Side-chain chemistry at an antibody interface with a VRR-NUC domain-containing protein

A surface that mixes charged, polar and hydrophobic groups asks a binder to cover the nonpolar parts without stranding the others away from water. The site considered here, on a VRR-NUC domain-containing protein, poses this problem across helices and loops where arginines and glutamines lie among leucines and aromatic rings. The binder is an antibody Fv, and each round applies one or more changes to the running best. Every effect on binding described here rests on a computed interface score rather than an experiment, and the structures are likewise models.

The target sequence is: MTYEEMKAKYCGTNIRRKPKSEEHKIQASCIRWFRLQYPQLRNILFAVPNAARRSARNGAYMKEEGMLSGVADLILLKSNRFYGALCIEMKKPGEYQRTVQKEWQKECEAAGNKYVVCRSLDDFIKVVTDYLNNM

The starting design is: VH: QVELVQSGAEVKKPGESLKISCKGSGYTFTPYNIGWVRQAPGKGLEWMGEIYPLIDAIEYSPSFQGQVTISADKSISTAYLQWSSLKASDTAMYYCARKNVRGLALDYWGQGTLVTVSS VL: DIALTQPASVSGSPGQSITISCTGTSSDTDELKFLSWYQQHPGKAPKLMIYEVSKRPSGVSNRFSGSKSGNTASLTISGLQAEDEADYYCSSAKRNPYVRVFGGGTKLTVL

The predicted pose of the binder on its target:
Amino acid sequence: MTYEEMKAKYCGTNIRRKPKSEEHKIQASCIRWFRLQYPQLRNILFAVPNAARRSARNGAYMKEEGMLSGVADLILLKSNRFYGALCIEMKKPGEYQRTVQKEWQKECEAAGNKYVVCRSLDDFIKVVTDYLNNM
Amino acid sequence: QVELVQSGAEVKKPGESLKISCKGSGYTFTPYNIGWVRQAPGKGLEWMGEIYPLIDAIEYSPSFQGQVTISADKSISTAYLQWSSLKASDTAMYYCARKNVRGLALDYWGQGTLVTVSS
Amino acid sequence: DIALTQPASVSGSPGQSITISCTGTSSDTDELKFLSWYQQHPGKAPKLMIYEVSKRPSGVSNRFSGSKSGNTASLTISGLQAEDEADYYCSSAKRNPYVRVFGGGTKLTVL
């Protein structure tokens, strides 16, 4: 399932809604930048759907398919010298991780991955380029 | 300090092969995409494609897919543009350029390699 | 395909301000967010003048400025000087599929 197919399956019911949150705008800017900076990796960075963001009706269905609370917003599935993957939690300025996100972070890091919280395009650029430079 | 130095001008006949080079210095080579840009005599700039040397992955312009090969040798910080069989219409100036991390612009350019293909 | 349209030529006298336009297609509302401008003197490689619509690299004169409105980006050169006579290209990239595009170029003549 491609990112576009996954998005359509879980997000299609909200076509009348405008992009609203500052977090959405920051994340969209990061995705735009990444796909233009590293087009060769465009299918290796992907968003993880959040059941709470999509629909309460679909929540149980998605959990039966393996959806987890607290998973990072974005995964760059490319290893570097030290880590298996880069997991990025997107937050707006001044906002912090919830408990379930901190718990998932601990498990993610224990499994040999890097976890970072980004609050701006500048954060994202630095984090991604530093990660890829550690090849 | 950042410098891209290209191989010298080439005079070729149709059907001949050619590989031209672009050597980067003064920076860490592999993190930056290197693009190739064509400029036919008296014409504008055309993007041909770009390589990400860190993983040896390439994006080609649809207009040049299958007509050229882009490659890199990261051990010597060098990108290449290659033809298996040149045509007279390949006569042009060819530039390499580095894509910067911020702003996605081509911030440093090689001096150009003039390729002349004539019967 | 995505195209960036520029006027073929513009002219101005020393000391004047001139503006070069670069218009994208209306079907891609975000195509200009990472637009860049390049100056090319005859026989020379292009030089980056403006990136990310309006930002200047170190070493580029503040006489050069960039802006955009809707689907049109503009390069403005104030206090025009003889050495500004060159070809100017805009460039941007689109996603899905990934393609970088240059405008057709604008020849600036300083009279």

Residues are numbered sequentially along each chain, not by an antibody convention. Binder residues are labelled VH or VL, and target residues carry no chain label.

Round 1 changes N to H at VH position 33, K to D at VH position 99 and R to E at VL position 95. VH N33, in CDR-H1, hydrogen-bonds to Q40, and VH K99, in CDR-H3, to the backbone of L36 and Q37. VL R95, in CDR-L3, lies against R32, R35 and L36. The variant is inferior to the starting design by the score. It cannot be placed reliably on the target, so its contacts are unknown. An aspartate cannot donate the lysine's hydrogen bonds, a loss that may outweigh any relief of repulsion between the arginines.

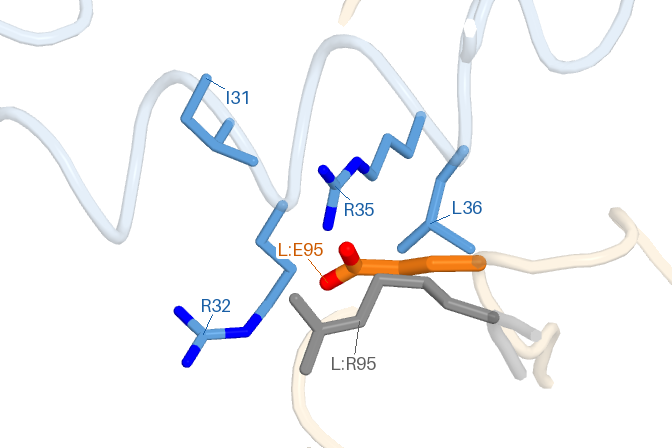
R to E at VL position 95 is overlaid on the earlier pose near R32, R35 and L36, with the old side chain gray, the new one orange and target residues blue. Each close-up shows one of several predicted models, with close polar atoms joined by dashes; some don't hold up in repeat predictions, and the text doesn't count them.

Round 2 pairs E to Y at VH position 50 with F to E at VL position 34. VH E50, in CDR-H2, only grazes P39 and Q40, whereas VL F34, in CDR-L1, rests on R32, W33 and L36. The pair is predicted to weaken binding greatly, and no dependable pose emerges. Putting a carboxylate where a ring covered tryptophan and leucine is a plausible cause, although the bulkier tyrosine may contribute.

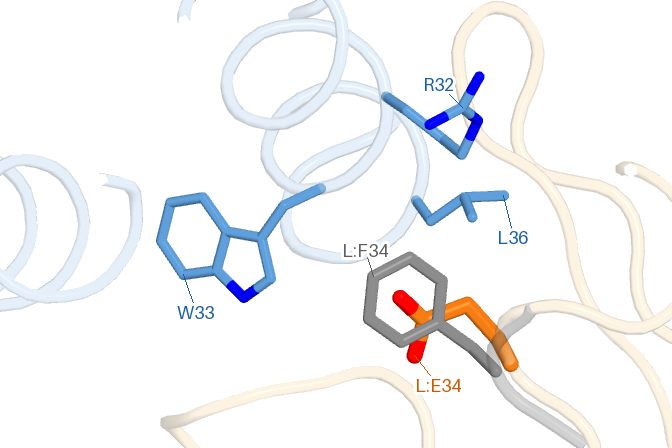
F to E at VL position 34 is overlaid on the earlier pose beside R32, W33 and L36.

Round 3 alters CDR-H3, with K to L at VH position 99 and V to W at VH position 101. The lysine bonds to the target backbone as before, while the valine touches T129 and hydrogen-bonds to W33 through its own backbone. The result is far inferior by the score, and its binding geometry is uncertain. Leucine has no side-chain donor, and tryptophan may be too large for the space that valine occupies.

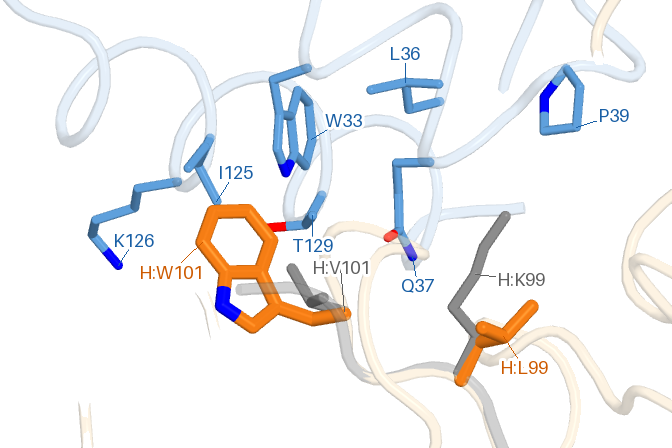
V to W at VH position 101 and K to L at VH position 99 are superimposed on the earlier pose near W33, L36, Q37 and T129.

Round 4 combines A to V at VH position 57, V to I at VH position 101 and Y to R at VL position 98. VH A57, in CDR-H2, touches Q40, VH V101 meets W33 and T129, and VL Y98, in CDR-L3, covers L36 and P39. Predicted binding weakens sharply. The model settles on no trustworthy arrangement, but one suspect is the arginine, which replaces aromatic packing with positive charge near an already basic surface.

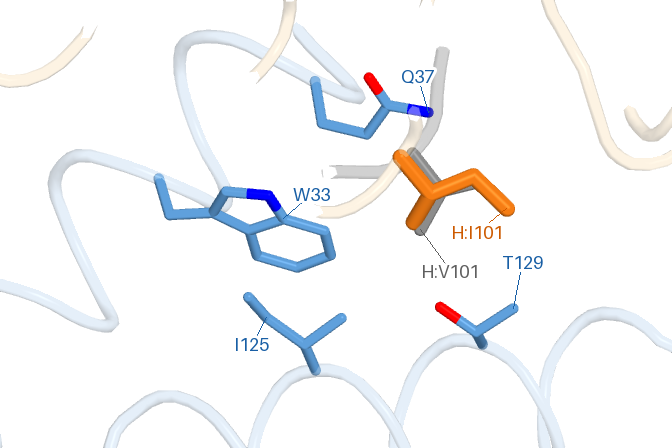
V to I at VH position 101 is shown with W33, Q37, I125 and T129.

Round 5 makes a single change, K to R at VH position 99, where the lysine lies against Q37 and bonds to the backbone of L36 and Q37. This alone is predicted to weaken binding greatly, and it leaves the pose unresolved. Positive charge is therefore not sufficient here. The compact ammonium group probably fits the backbone carbonyls at the end of the target helix in a way that the broad, flat guanidinium cannot.

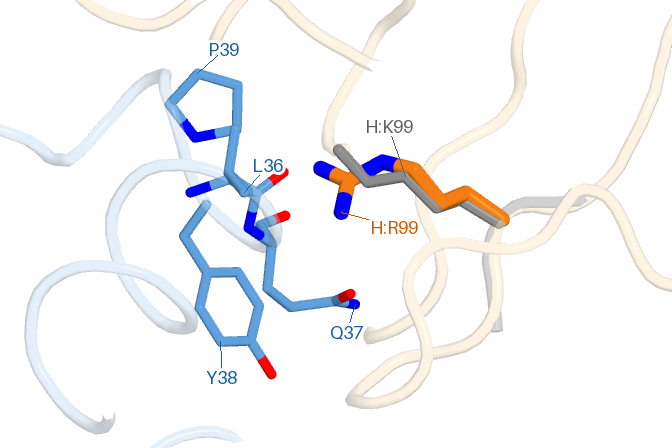
K to R at VH position 99 is overlaid on the earlier pose beside L36, Q37, Y38 and P39.

Round 6, again from the starting design, changes V to I at VH position 101 and R to E at VL position 95. The valine contacts W33 and T129, and the arginine touches L36 while pressing against the like charges of R32 and R35. The variant is far superior by the score and becomes the running best. VL E95 forms salt bridges with R32 and R35. VH I101 keeps the backbone bond to W33 and leans on Q37 instead of T129, while VL K33 and VL F34 lose their packing with R32. Relief of charge repulsion is the likeliest explanation, though neither change is isolated. Both appeared in inferior variants in rounds 1 and 4, which suggests that their companions caused those losses.

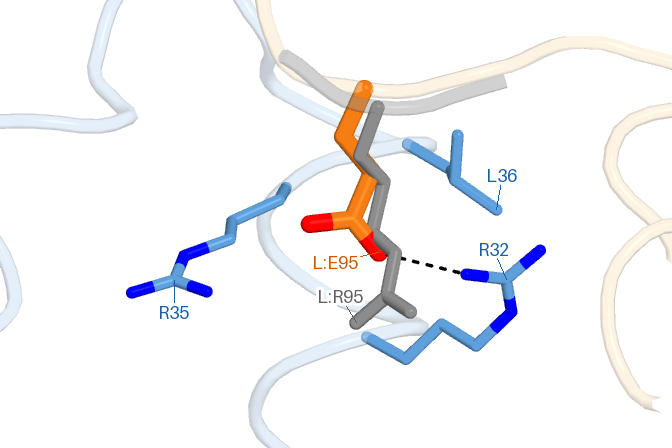
R to E at VL position 95 is shown with R32, R35 and L36.

Round 7 introduces I to R at VH position 55 and A to V at VL position 93. In the running best, VH I55 of CDR-H2 sits against L41 and M135, and VL A93 of CDR-L3 scarcely reaches R32 and L36. The combination is inferior by the score. The valine packs against L36, and the arginine retains L41 but approaches the positive K78. VH Y52 gains contact with L41 and VH A57 a backbone bond to Q40, but VL E95 loses its bridge to R35. That loss and repulsion from K78 may together explain the decline.

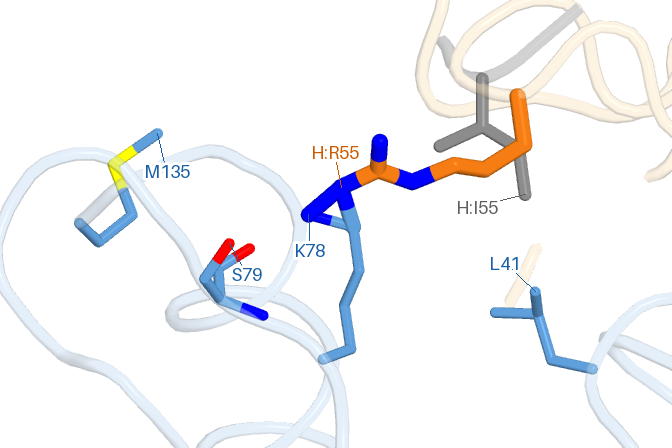
I to R at VH position 55 is shown with L41, K78 and M135.

Round 8 changes L to G at VH position 54, I to F at VH position 55 and K to S at VH position 99. The leucine touches M135, the isoleucine L41 and M135, and the lysine the backbone of L36 and Q37. The variant is far inferior by the score and has no reliable pose. Serine is probably too short to stand in for the lysine, and glycine may loosen CDR-H2, so little can be inferred about the phenylalanine.

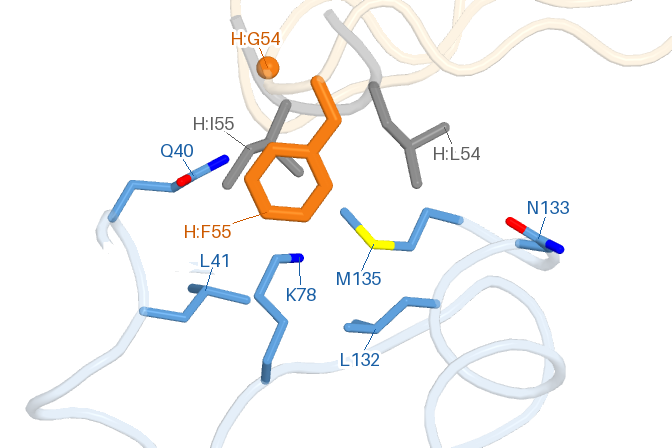
I to F at VH position 55 and L to G at VH position 54 are shown near L41, L132, N133 and M135.

Round 9 tests N to I at VH position 33 with E to S at VL position 31. The asparagine now hydrogen-bonds to Q40 and the backbone of Q37, while the CDR-L1 glutamate only brushes R32. These changes are predicted to weaken binding. The serine remains peripheral, and the isoleucine trades the polar bonds for packing against Y38. VH E50 and VH N100 gain hydrogen bonds to Q40 and Q37 respectively, but VH I101 loses its hold on W33 and Q37. A branched nonpolar side chain may suit this polar spot poorly and disturb the neighbouring CDR-H3.

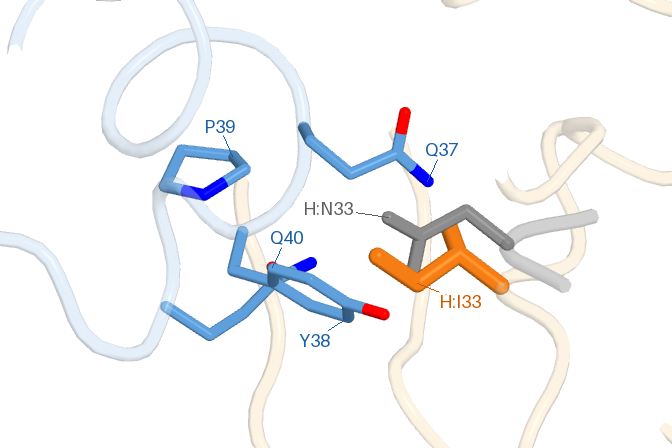
N to I at VH position 33 is shown with Q37, Y38 and Q40.

Round 10 alters CDR-L3, with E to Y at VL position 95 and Y to F at VL position 98. The glutamate pairs with R32 and R35, and the existing tyrosine covers L36 and P39. The score is essentially unchanged, and the running best stands. VL Y95 lies against R32, R35 and L36, VL F98 preserves the contacts with L36 and P39, and VL D30 comes to touch R32. Packing seems able to replace the salt bridges, so avoiding positive charge at VL position 95 may matter more than supplying an acid.

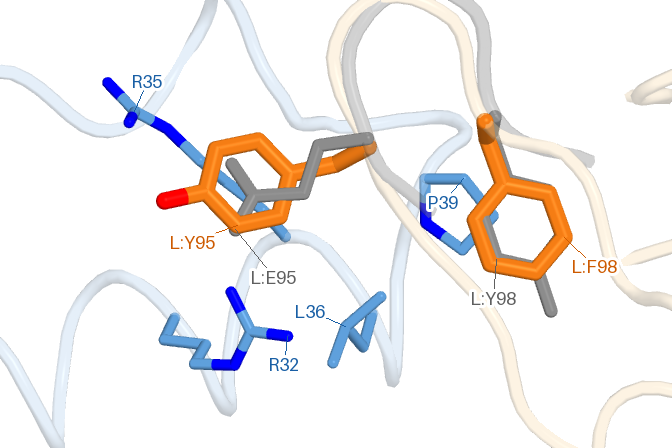
E to Y at VL position 95 and Y to F at VL position 98 are shown with R32, R35, L36 and P39.

Round 11 changes only P to H at VH position 31, a CDR-H1 residue resting on N133. The change is predicted to strengthen binding and is carried forward. Histidine keeps the packing and adds a hydrogen bond to N133, which the proline side chain cannot make. The backbones of VH N100 and VH I101 also gain bonds to Q37, although the isoleucine no longer packs there. The benefit belongs to this change, and it may arise from both the direct bond and the adjustment of CDR-H3.

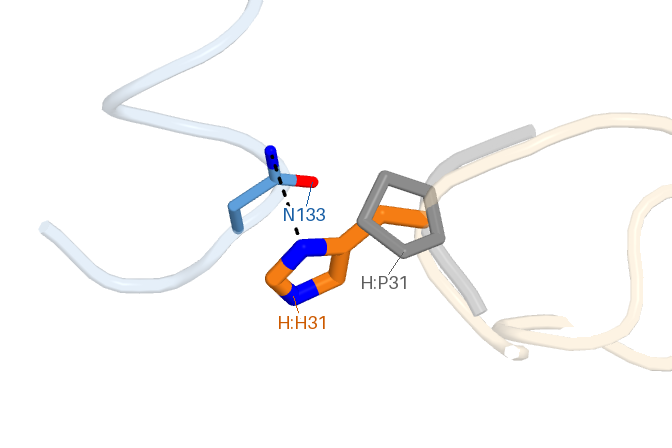
P to H at VH position 31 is shown beside N133.

Round 12 brings together L to Y at VH position 54, N to H at VL position 96 and Y to K at VL position 98. The leucine now makes only glancing contact with L132, the asparagine has no stable partner on the target, and the tyrosine lies over L36 and P39. By the score the variant is far inferior, and its placement is uncertain. As in round 4, a cation replaces the ring at VL position 98, which suggests a shared cause without establishing one.

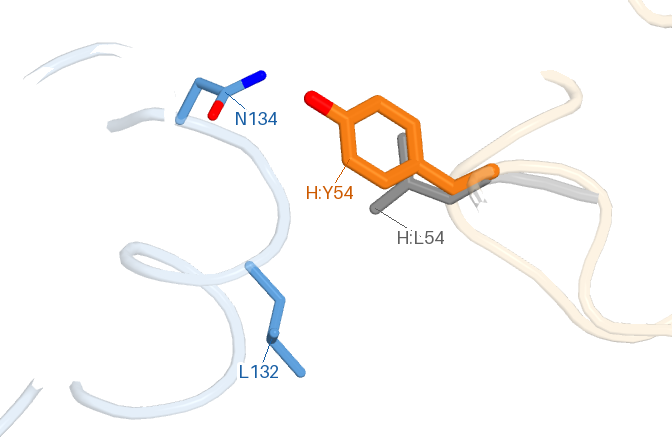
L to Y at VH position 54 is overlaid on the earlier pose near L132 and N134.

Round 13 pairs A to L at VH position 57 with Y to F at VL position 98. The alanine touches Q40, and the tyrosine L36 and P39. Binding is predicted to weaken. The leucine reaches L41 as well as Q40, the phenylalanine keeps the ring's contacts, and VL K33 loses a hydrogen bond to S29. These contacts do not clearly explain the result. Since the phenylalanine was part of a neutral pair in round 10, suspicion falls on the larger residue at VH position 57.

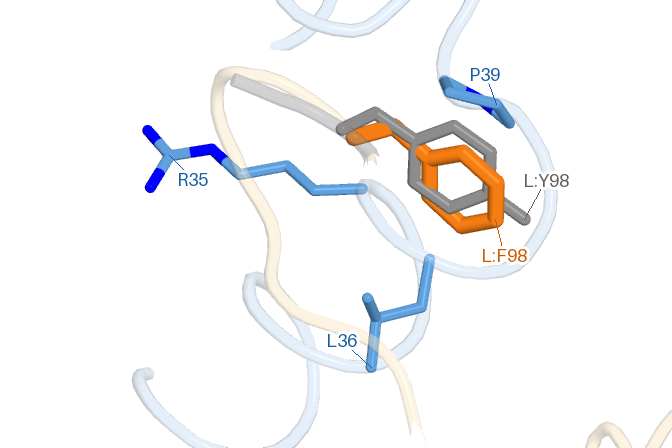
Y to F at VL position 98 is shown with R35, L36 and P39.

Round 14 changes H to R at VH position 31, Y to D at VH position 52 and N to I at VL position 96. The histidine bonds to N133, the CDR-H2 tyrosine lies against Y38 and Q40, and the asparagine makes no lasting contact. The set is predicted to weaken binding greatly, with no credible pose to inspect. Losing the histidine's bond or placing a charge against Y38 could each be costly.

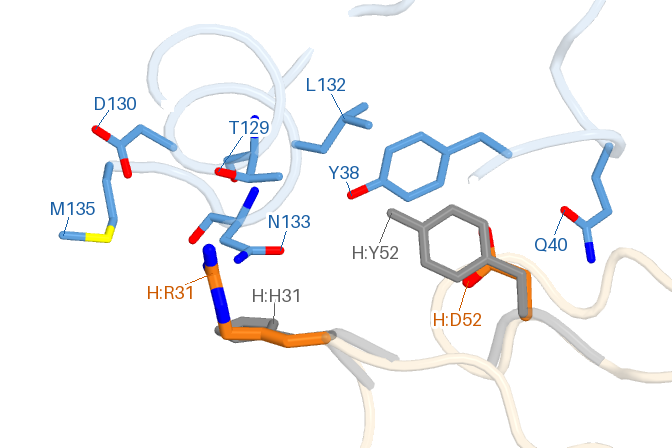
Y to D at VH position 52 and H to R at VH position 31 are superimposed on the earlier pose near Y38, Q40 and N133.

Round 15 introduces N to E at VH position 33 and L to D at VH position 54. The asparagine bonds to Q40 and the Q37 backbone, and the leucine skims L132. This variant is far inferior by the score, and its contacts cannot be assigned. Glutamate lacks the amide's hydrogen-bond donor, and both acids may have to shed water beside largely uncharged target residues.

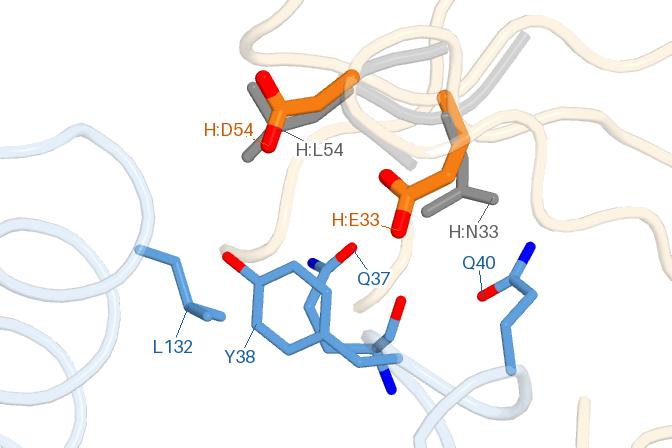
N to E at VH position 33 and L to D at VH position 54 are overlaid on the earlier pose near Q37, Y38, Q40 and L132.

Round 16 combines Y to N at VH position 52, I to F at VH position 55 and K to E at VL position 33. The tyrosine contacts Y38 and Q40, the isoleucine touches L41, and the CDR-L1 lysine hydrogen-bonds to S29. The variant is superior by the score and becomes the running best. VH N52 hardly meets the target, while VH F55 spreads over Y38, L41 and L132, perhaps using room the tyrosine vacates. VL E33 keeps the bond to S29 and adds a salt bridge to R32. VL F34 gains contact with R32 and L121, and VL E95 a bridge to R42, although VH N33 loses its hydrogen bonds. Broader hydrophobic coverage and better charge pairing probably contribute, but their shares cannot be separated.

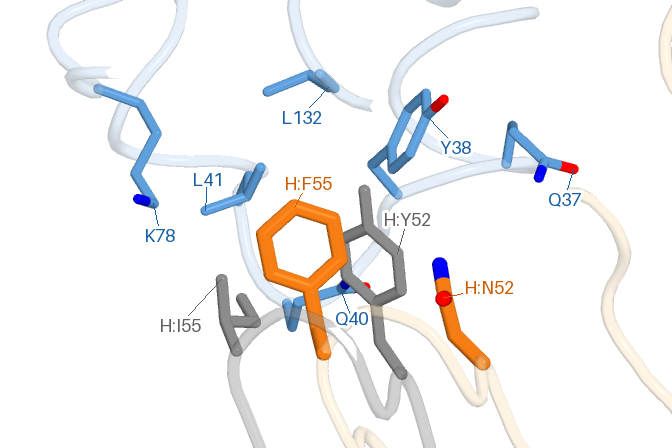
I to F at VH position 55 and Y to N at VH position 52 are shown with Y38, Q40, L41 and L132.

The round 16 design is the best overall and is far superior to the start by the score. It differs from the start in carrying VH H31, VH N52, VH F55, VH I101, VL E33 and VL E95.

Its sequence is: VH: QVELVQSGAEVKKPGESLKISCKGSGYTFTHYNIGWVRQAPGKGLEWMGEINPLFDAIEYSPSFQGQVTISADKSISTAYLQWSSLKASDTAMYYCARKNIRGLALDYWGQGTLVTVSS VL: DIALTQPASVSGSPGQSITISCTGTSSDTDELEFLSWYQQHPGKAPKLMIYEVSKRPSGVSNRFSGSKSGNTASLTISGLQAEDEADYYCSSAKENPYVRVFGGGTKLTVL

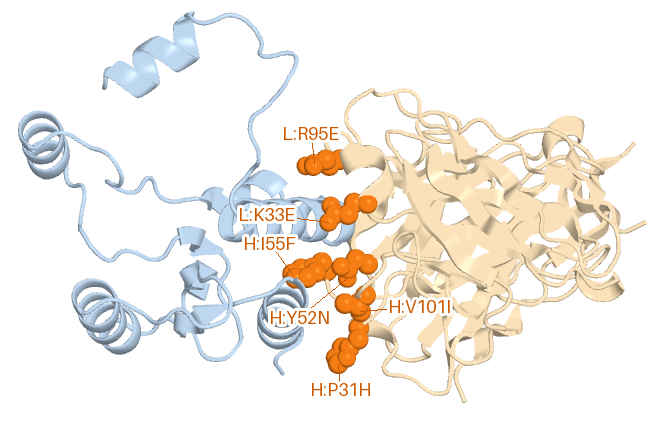
The whole final complex is shown with the target pale blue, the binder pale orange and the side chains that differ from the start as orange spheres.

The predictions favor a VL surface that meets R32, R35 and R42 with acids, supplied by VL D30, VL E33 and VL E95, although tyrosine also appears acceptable at VL position 95. They favor aromatic rings over the adjoining hydrophobic patch, with VL F34 on W33 and L36 and VL Y98 on L36 and P39. In CDR-H3, the clearest preference is for lysine at VH position 99, bonded to the target backbone. Around it, VH I101 bonds to W33 through its backbone, VH R102 pairs with D122, and VH L104 covers W33, L36 and Q37. Histidine is favored at VH position 31, facing N133, as is a hydrophobic residue at VH position 55, where phenylalanine does well alongside a smaller residue at VH position 52.

The predictions disfavor replacing VH K99, even with arginine. More tentatively, because these changes come in combinations, they disfavor positive charge at VL positions 95 and 98 or VH position 55, acids in place of the packing residues at VL position 34 and VH positions 52 and 54, added bulk at VH position 57, tryptophan at VH position 101, and the tested replacements of VH N33. Negative charge is expected to help where it faces the target's arginines, provided the hydrophobic surface beside them stays covered.